Target sequence, a DUF4296 domain-containing protein from Prolixibacteraceae: MKRTTHYFLLILLAVASFSCKEKKGFPKPDNLIKEKQMVDMLYDMHLNEAYANQYRFDKEIAKLESKDLYYSVLEKHGVADSVFAQSVVYYSSLPKVYERIYQQVVDRLNMLQEEANEKKEVNIQPEK

Starting sequence of the 94-residue minibinder: SPAERVALLLAIAELGLELFRLGPPPDPPPDLPPGYSRVSRTRVGDRYVYAVTLDDDDPDEDRVVFFTVPDDEPDISAIVEAYEADPEAALGLQ

Computed backbone of the complex, before any changes:
Amino acid sequence: MKRTTHYFLLILLAVASFSCKEKKGFPKPDNLIKEKQMVDMLYDMHLNEAYANQYRFDKEIAKLESKDLYYSVLEKHGVADSVFAQSVVYYSSLPKVYERIYQQVVDRLNMLQEEANEKKEVNIQPEK
Amino acid sequence: SPAERVALLLAIAELGLELFRLGPPPDPPPDLPPGYSRVSRTRVGDRYVYAVTLDDDDPDEDRVVFFTVPDDEPDISAIVEAYEADPEAALGLQ
């Protein structure tokens, strides 16, 4: 599948100053999304991508474009597009901070997957 | 376009995570200016998003610079020196 090779959430997460000063990255935006909300928003982004991929053959869900899913998360959290873009760039430019944020996102996605697996095992009754 | 902007932003997020999770590349990067250690890129449509690591004496304080270019072989040193004037324009997120 052509689109799935460009947007791999399935395999791995994406995830690829002045020269006289070290520790320069992108400037901290005035309205930086706090780390807790950034985790929540990134989690929602990944959850939406997983949902769209799981149901990609459903004719209504197949009509959804990545931008539609993206903007739905912004609306849910009441965050302006420019604020989210600046915040993502800022955090992505700081590997240690970004690792801390994404570890929480991954942990929440793993917990959701484990809960789904547990319900599936209970319902199937393998000794039928 | 809104679709392109979203694709570029998601590519930036993916590259930042890739550089962190993979660590230093197993092959030495191409010749980079002093103070840069890693280059990763991904194609988004007819453009490339680059991520370049700025080394710090403390590895926990490393930084990543992002920029978007149409060419596969940009002059990274010149771009990084210029991005301070307008980082958002260098990203191409309009």

The site comprised a largely helical surface of the target and a loop running from Lys23 to Pro27. The binder's first helix lay against target residues including Tyr70, Val88, Val89, Tyr98 and Tyr102. Its third strand made a backbone hydrogen bond with target Ser93, and its second and third helices met target Phe26. All structures and binding effects described here were predicted by computation, and none was measured. Each mutant was compared with the parent, meaning the best design at that point.

## Mutant 1: Pro2 and Ala3

Under the substitutions Pro2 to Glu and Ala3 to Asp, predicted binding was essentially unaffected. Glu2 hydrogen-bonded to target Tyr71, which the proline had only grazed, and Asp3 formed a salt bridge with target Lys67. However, the pose shifted and Asp3 lay near the like-charged target Glu65, which may have offset these gains. The parent was kept.

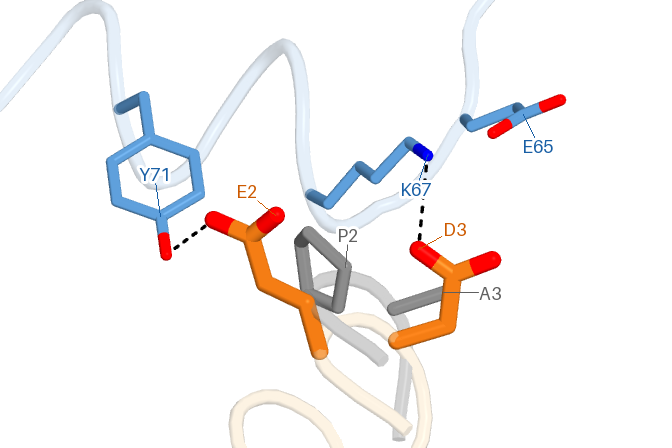
Pro2 to Glu and Ala3 to Asp, with old side chains in gray, new ones in orange, and target Glu65, Lys67 and Tyr71 in blue. Throughout, dashed lines are the polar contacts of just the one model drawn; the description keeps to bonds found in a majority of the models.

## Mutant 2: Glu18 and Tyr83

When the binder took on Glu18 to Leu and Tyr83 to Ile, its modelled engagement with the target was preserved. Position 18 made no lasting contact in either form. In the second helix, Ile83 gave up the tyrosine's hydrogen bond to the backbone of target Gly25 and its contact with target Phe26, suggesting that these were dispensable here. Neither substitution was retained.

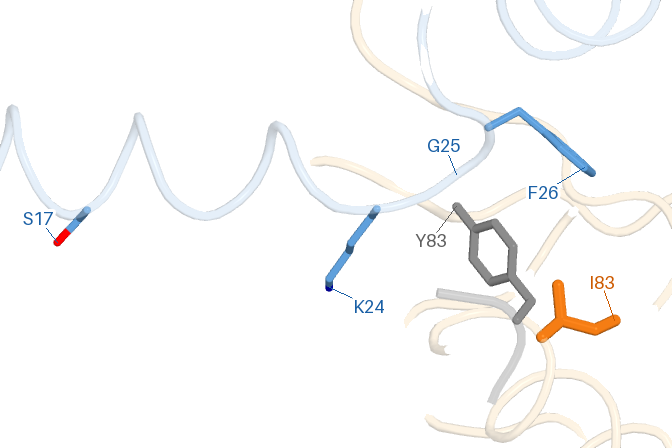
Tyr83 to Ile beside target Lys24, Gly25 and Phe26.

## Mutant 3: Ala13

As a result of Ala13 to Arg, predicted affinity increased greatly. In the first helix, alanine had offered only a backbone hydrogen bond to target Tyr98. Arginine kept that bond, lay against target Tyr102 and formed a salt bridge with target Glu49, so both its reach and its charge probably helped. Nearby, binder Leu17 gained contact with target Tyr98. This mutant became the parent.

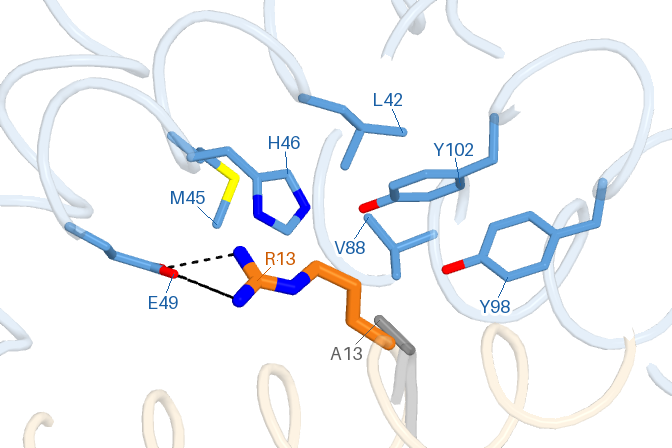
Ala13 to Arg among target Glu49, Tyr98 and Tyr102.

## Mutant 4: Leu17 and Tyr36

The predicted effect of Leu17 to Tyr with Tyr36 to Asp was much weaker binding. No reliable bound arrangement emerged. Leu17 had rested against target Tyr98 and Tyr102, where a larger ring may not fit. Tyr36 had made no lasting target contact, but aspartate suits strands poorly and could have unsettled the binder's first strand. The two effects could not be separated.

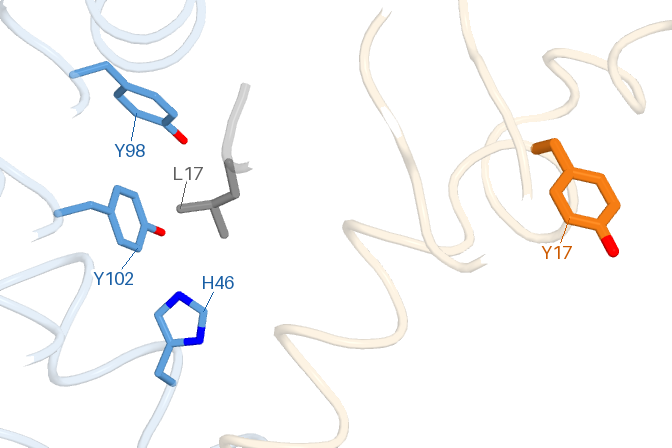
Leu17 to Tyr, superimposed on the parent's pose, with target His46, Tyr98 and Tyr102.

## Mutant 5: Arg13

The Arg13 to Leu mutant was predicted to be a far weaker binder than the parent. Leucine found hydrophobic partners in target Leu42, Val88 and Tyr98 and kept the backbone hydrogen bond, but lost target Glu49 and Tyr102. Binder Leu9 and Ile12 also parted from target Phe84 and Val89, respectively. Nonpolar packing apparently could not replace the arginine's interactions.

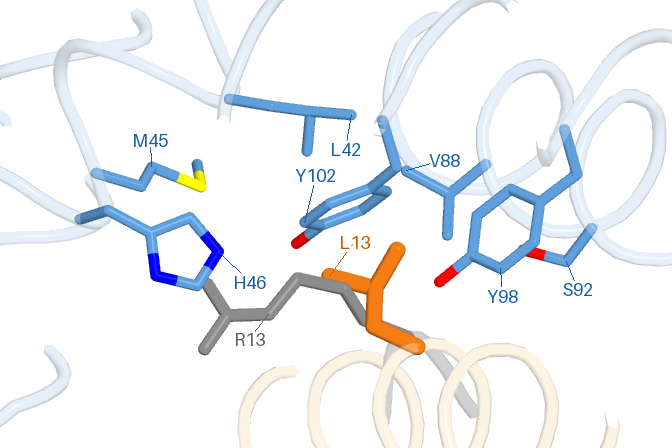
Arg13 to Leu with target Leu42, Val88, Tyr98 and Tyr102.

## Mutant 6: Arg13 and Phe20

Under Arg13 to Leu and Phe20 to Tyr, computed binding was worse. Leu13 again traded the salt bridge for hydrophobic contacts, while Tyr20 lost the phenylalanine's hold on target Tyr98 and Glu99. The decline was smaller than with Leu13 alone, a difference the contacts did not explain.

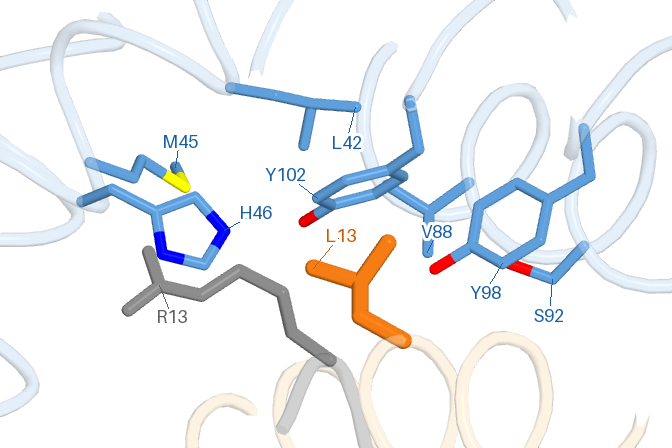
Arg13 to Leu near target Leu42, Met45, Val88 and Tyr98.

## Mutant 7: Arg13 and Arg63

When the binder took on Arg13 to Leu and Arg63 to Glu, its predicted engagement was severely impaired. In the third strand, Glu63 kept contact with target Leu94, touched target Lys23 and hydrogen-bonded to the backbone of target Lys24 and Gly25. These additions seemingly could not make up for removing Arg13 and its salt bridge.

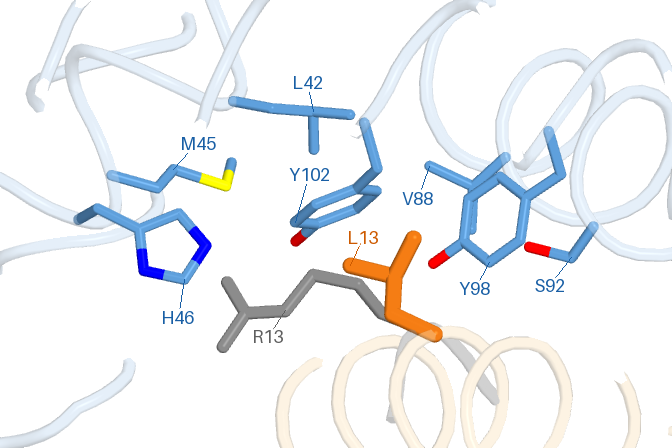
Arg13 to Leu alongside target Leu42, His46, Val88 and Tyr98.

## Mutant 8: Arg5 and Pro87

As a result of Arg5 to Leu and Pro87 to Phe, expected affinity decreased sharply, and the binder could not be placed with confidence. Leucine could not reproduce the salt bridge from Arg5 to target Asp81. In the third helix, a bulky ring replaced the compact proline that had met target Phe26. Lost charge pairing, crowding or both may have been responsible.

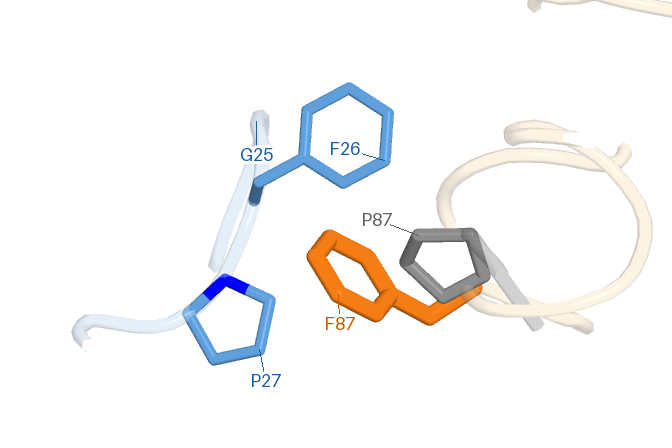
Pro87 to Phe, superimposed on the parent's pose, with target Gly25, Phe26 and Pro27.

## Mutant 9: Val6 and Arg13

The modelled effect of Val6 to Ala with Arg13 to Leu was much weaker binding. Ala6 still touched target Lys67 and Tyr70 but no longer reached target Tyr71, which binder Pro2 met in a shifted pose. Leu13 again lacked the salt bridge, and its behaviour alone in mutant 5 was enough to account for a large decline.

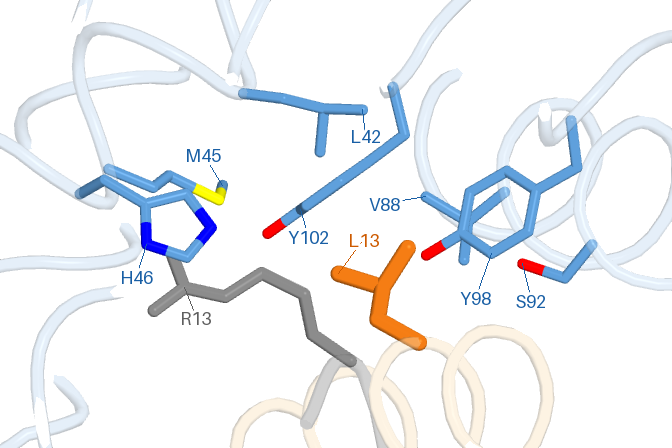
Arg13 to Leu among target Leu42, Val88, Ser92 and Tyr98.

## Mutant 10: Asp62 and Leu91

The mutant carrying Asp62 to Leu and Leu91 to Met was about equal to the parent in predicted binding. In a binder loop, Leu62 settled against target Pro95, which the aspartate had only brushed. Met91 kept the leucine's contacts with target Phe26 and Val89, as befits a similarly sized nonpolar residue, while binder Phe66 lost target Phe26. The parent was kept.

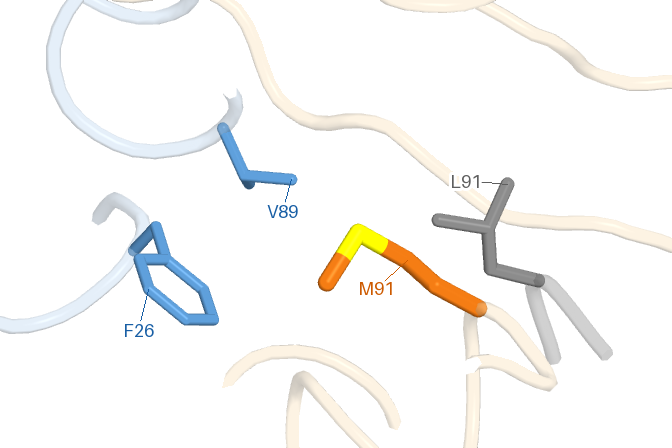
Leu91 to Met beside target Phe26 and Val89.

## Mutant 11: Leu9 and Tyr83

Under Leu9 to Lys and Tyr83 to Arg, predicted binding was far worse, with no dependable model of the complex. Leu9 had occupied a hydrophobic patch formed by target Tyr70, Phe84, Ala85 and Val88, where burying a charge would be costly. Because mutant 2 had tolerated losing Tyr83, Lys9 was the likelier cause, although Arg83 may have been repelled by the lysines of the target loop.

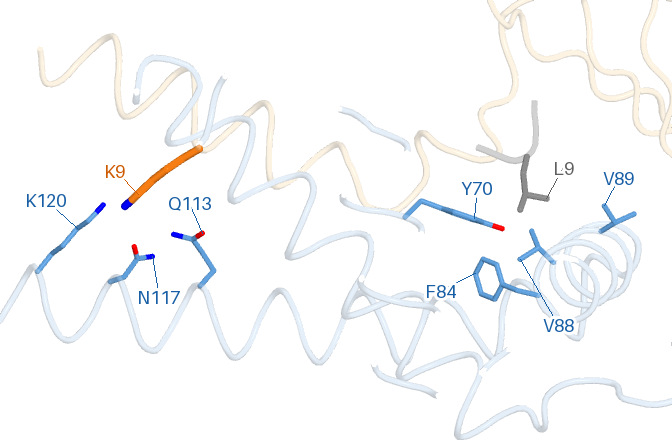
Leu9 to Lys, superimposed on the parent's pose, with target Tyr70, Phe84, Val88 and Val89.

## Mutant 12: Val6 and Val64

When the binder took on Val6 to Ala and Val64 to Ile, its computed engagement was preserved. Ala6 again surrendered target Tyr71, perhaps with compensation from binder Pro2, which took up that contact. Ile64, branched like valine and well suited to a strand, kept the backbone bond to target Ser93 and the contact with target Pro95. Neither substitution was carried forward.

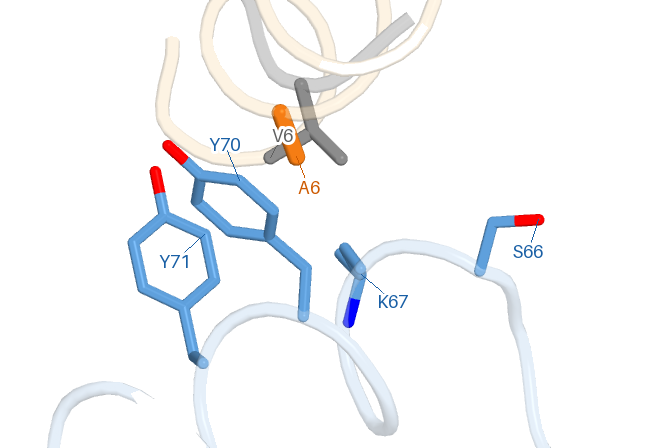
Val6 to Ala with target Lys67, Tyr70 and Tyr71.

## Mutant 13: Arg13 and Glu14

As a result of Arg13 to Lys and Glu14 to Ser, predicted affinity decreased. Lys13 kept the backbone bond to target Tyr98 and hydrogen-bonded to target Tyr102, but made no salt bridge with target Glu49. This suggested that positive charge was insufficient without arginine's longer reach. Ser14 lost a marginal contact with target His46 and may also have contributed.

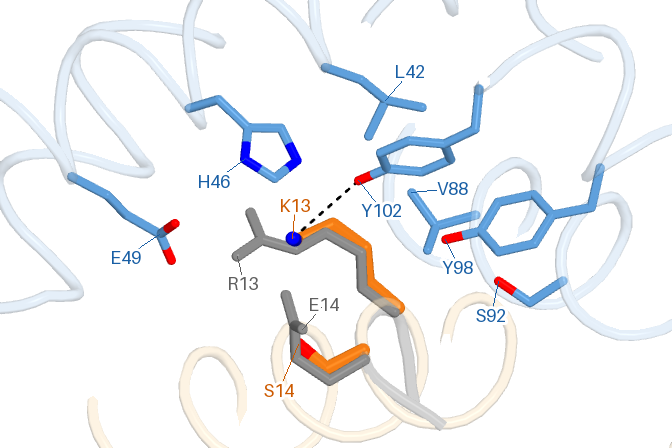
Arg13 to Lys and Glu14 to Ser with target His46, Glu49, Tyr98 and Tyr102.

## Mutant 14: Gly16 and Leu54

The expected effect of Gly16 to Ile with Leu54 to Gln was much weaker binding, and the binder's placement became uncertain. Gly16 had skimmed target Ser92 and Tyr98, so a branched side chain could have pushed the first helix away. In the second strand, Leu54 had touched target Lys24, and this mutant alone could not rule out a cost from making it polar.

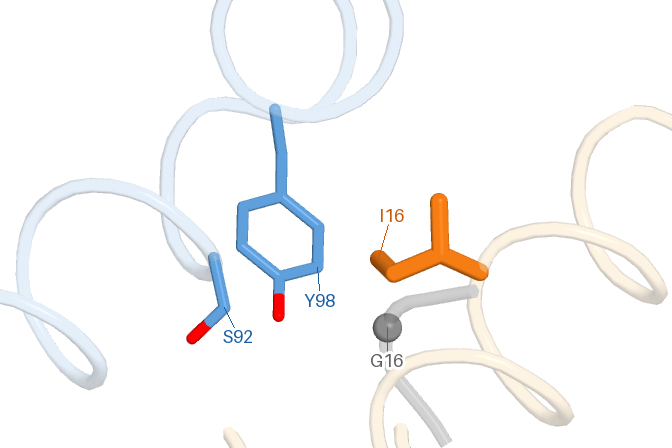
Gly16 to Ile beside target Ser92 and Tyr98.

## Mutant 15: Leu9 and Phe20

The mutant carrying Leu9 to Ile and Phe20 to Leu was predicted to be a stronger binder than the parent. Ile9 held target Tyr70, Ala85 and Val88 but not Phe84. Leu20 retained target Tyr98 and Glu99 and added target Pro95. Both positions stayed hydrophobic, so the first helix may simply have fitted better, though neither substitution could be credited alone. This mutant became the parent.

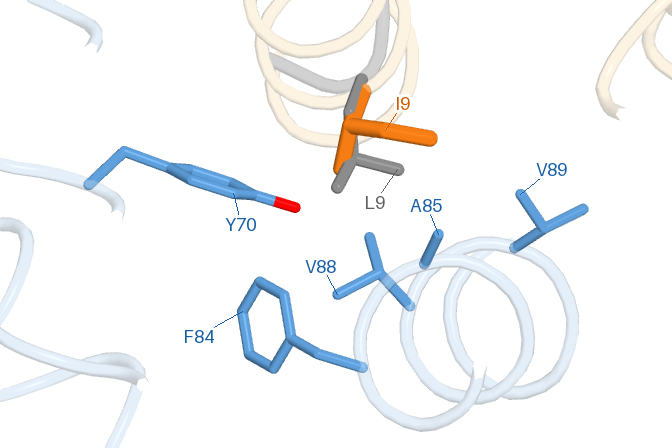
Leu9 to Ile among target Tyr70, Phe84, Ala85 and Val88.

## Mutant 16: Tyr83 and Leu93

Under Tyr83 to Gln and Leu93 to Lys, modelled binding was far worse, and no trustworthy pose was obtained. Tyr83 had hydrogen-bonded to the backbone of target Phe26, while Leu93, near the binder's C-terminus, had lightly touched target Val89. A charge beside that valine may have been unfavorable, but these modest contacts did not readily explain so large a loss.

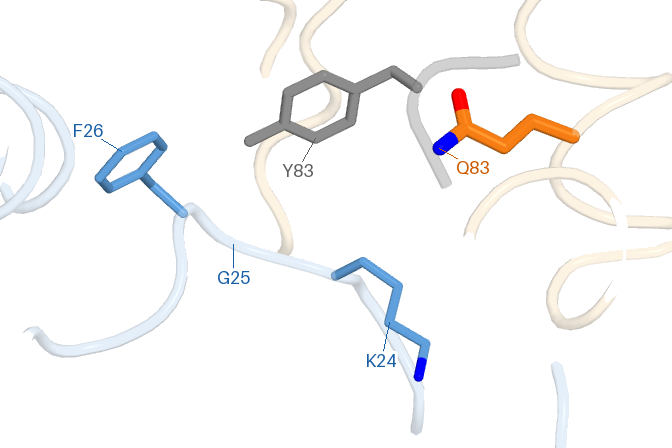
Tyr83 to Gln, superimposed on the parent's pose, with target Lys24, Gly25 and Phe26.

## Mutant 17: Leu54 and Ile79

When the binder took on Leu54 to Gln and Ile79 to Gly, its predicted engagement was enhanced. Gln54 touched target Lys23, as leucine had in this parent, and position 79 in the second helix made no lasting target contact in either form. Binder Tyr83 gained a hydrogen bond to the backbone of target Lys24, but the contacts otherwise left the improvement unexplained. The tolerance of Gln54 here pointed to Ile16 as the likelier problem in mutant 14. Both substitutions were retained.

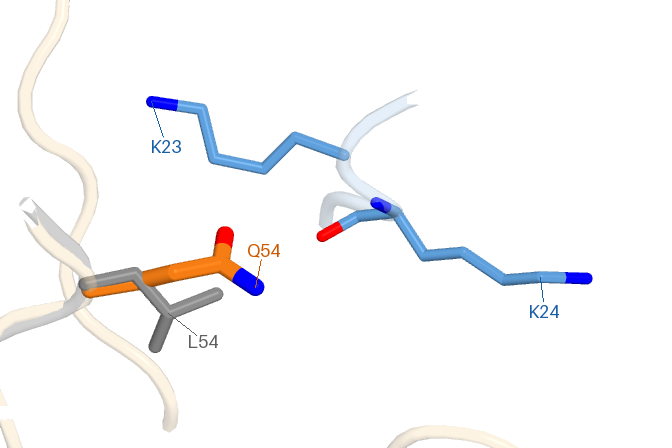
Leu54 to Gln beside target Lys23 and Lys24.

## The resulting design

Mutant 17 was the best overall and was predicted to bind far better than the starting design. It carried Leu9 to Ile, Ala13 to Arg, Phe20 to Leu, Leu54 to Gln and Ile79 to Gly.

Final sequence: SPAERVALILAIRELGLELLRLGPPPDPPPDLPPGYSRVSRTRVGDRYVYAVTQDDDDPDEDRVVFFTVPDDEPDISAGVEAYEADPEAALGLQ

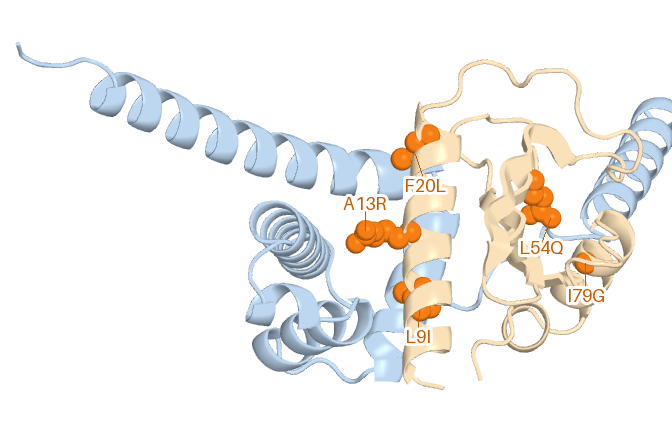
The whole final complex, with the target in pale blue, the binder in pale orange and side chains that differ from the start as orange spheres.

The predictions favored a binder anchored by its first helix. The clearest preference was for arginine at position 13, reaching target Glu49 and Tyr102. Hydrophobic side chains suited position 9, against target Tyr70, Ala85 and Val88, and position 20, against target Pro95 and Tyr98, with isoleucine and leucine the best pair tried. The confidently modelled final interface also retained binder Arg5 paired with target Asp81, binder Leu17 against target Tyr98 and Tyr102, and binder Val64 bonded through its backbone to target Ser93. The binder's acidic Asp56 and Asp60 paired with target Lys23 and Lys96, while its Tyr83 and Pro87 held the loop around target Phe26.

The predictions disfavored leucine at binder position 13 and, less directly, lysine. On the weaker evidence of paired substitutions, they also argued against a charge at position 9, added bulk at positions 16, 17 or 87, removal of Arg5, and combining Gln83 with Lys93.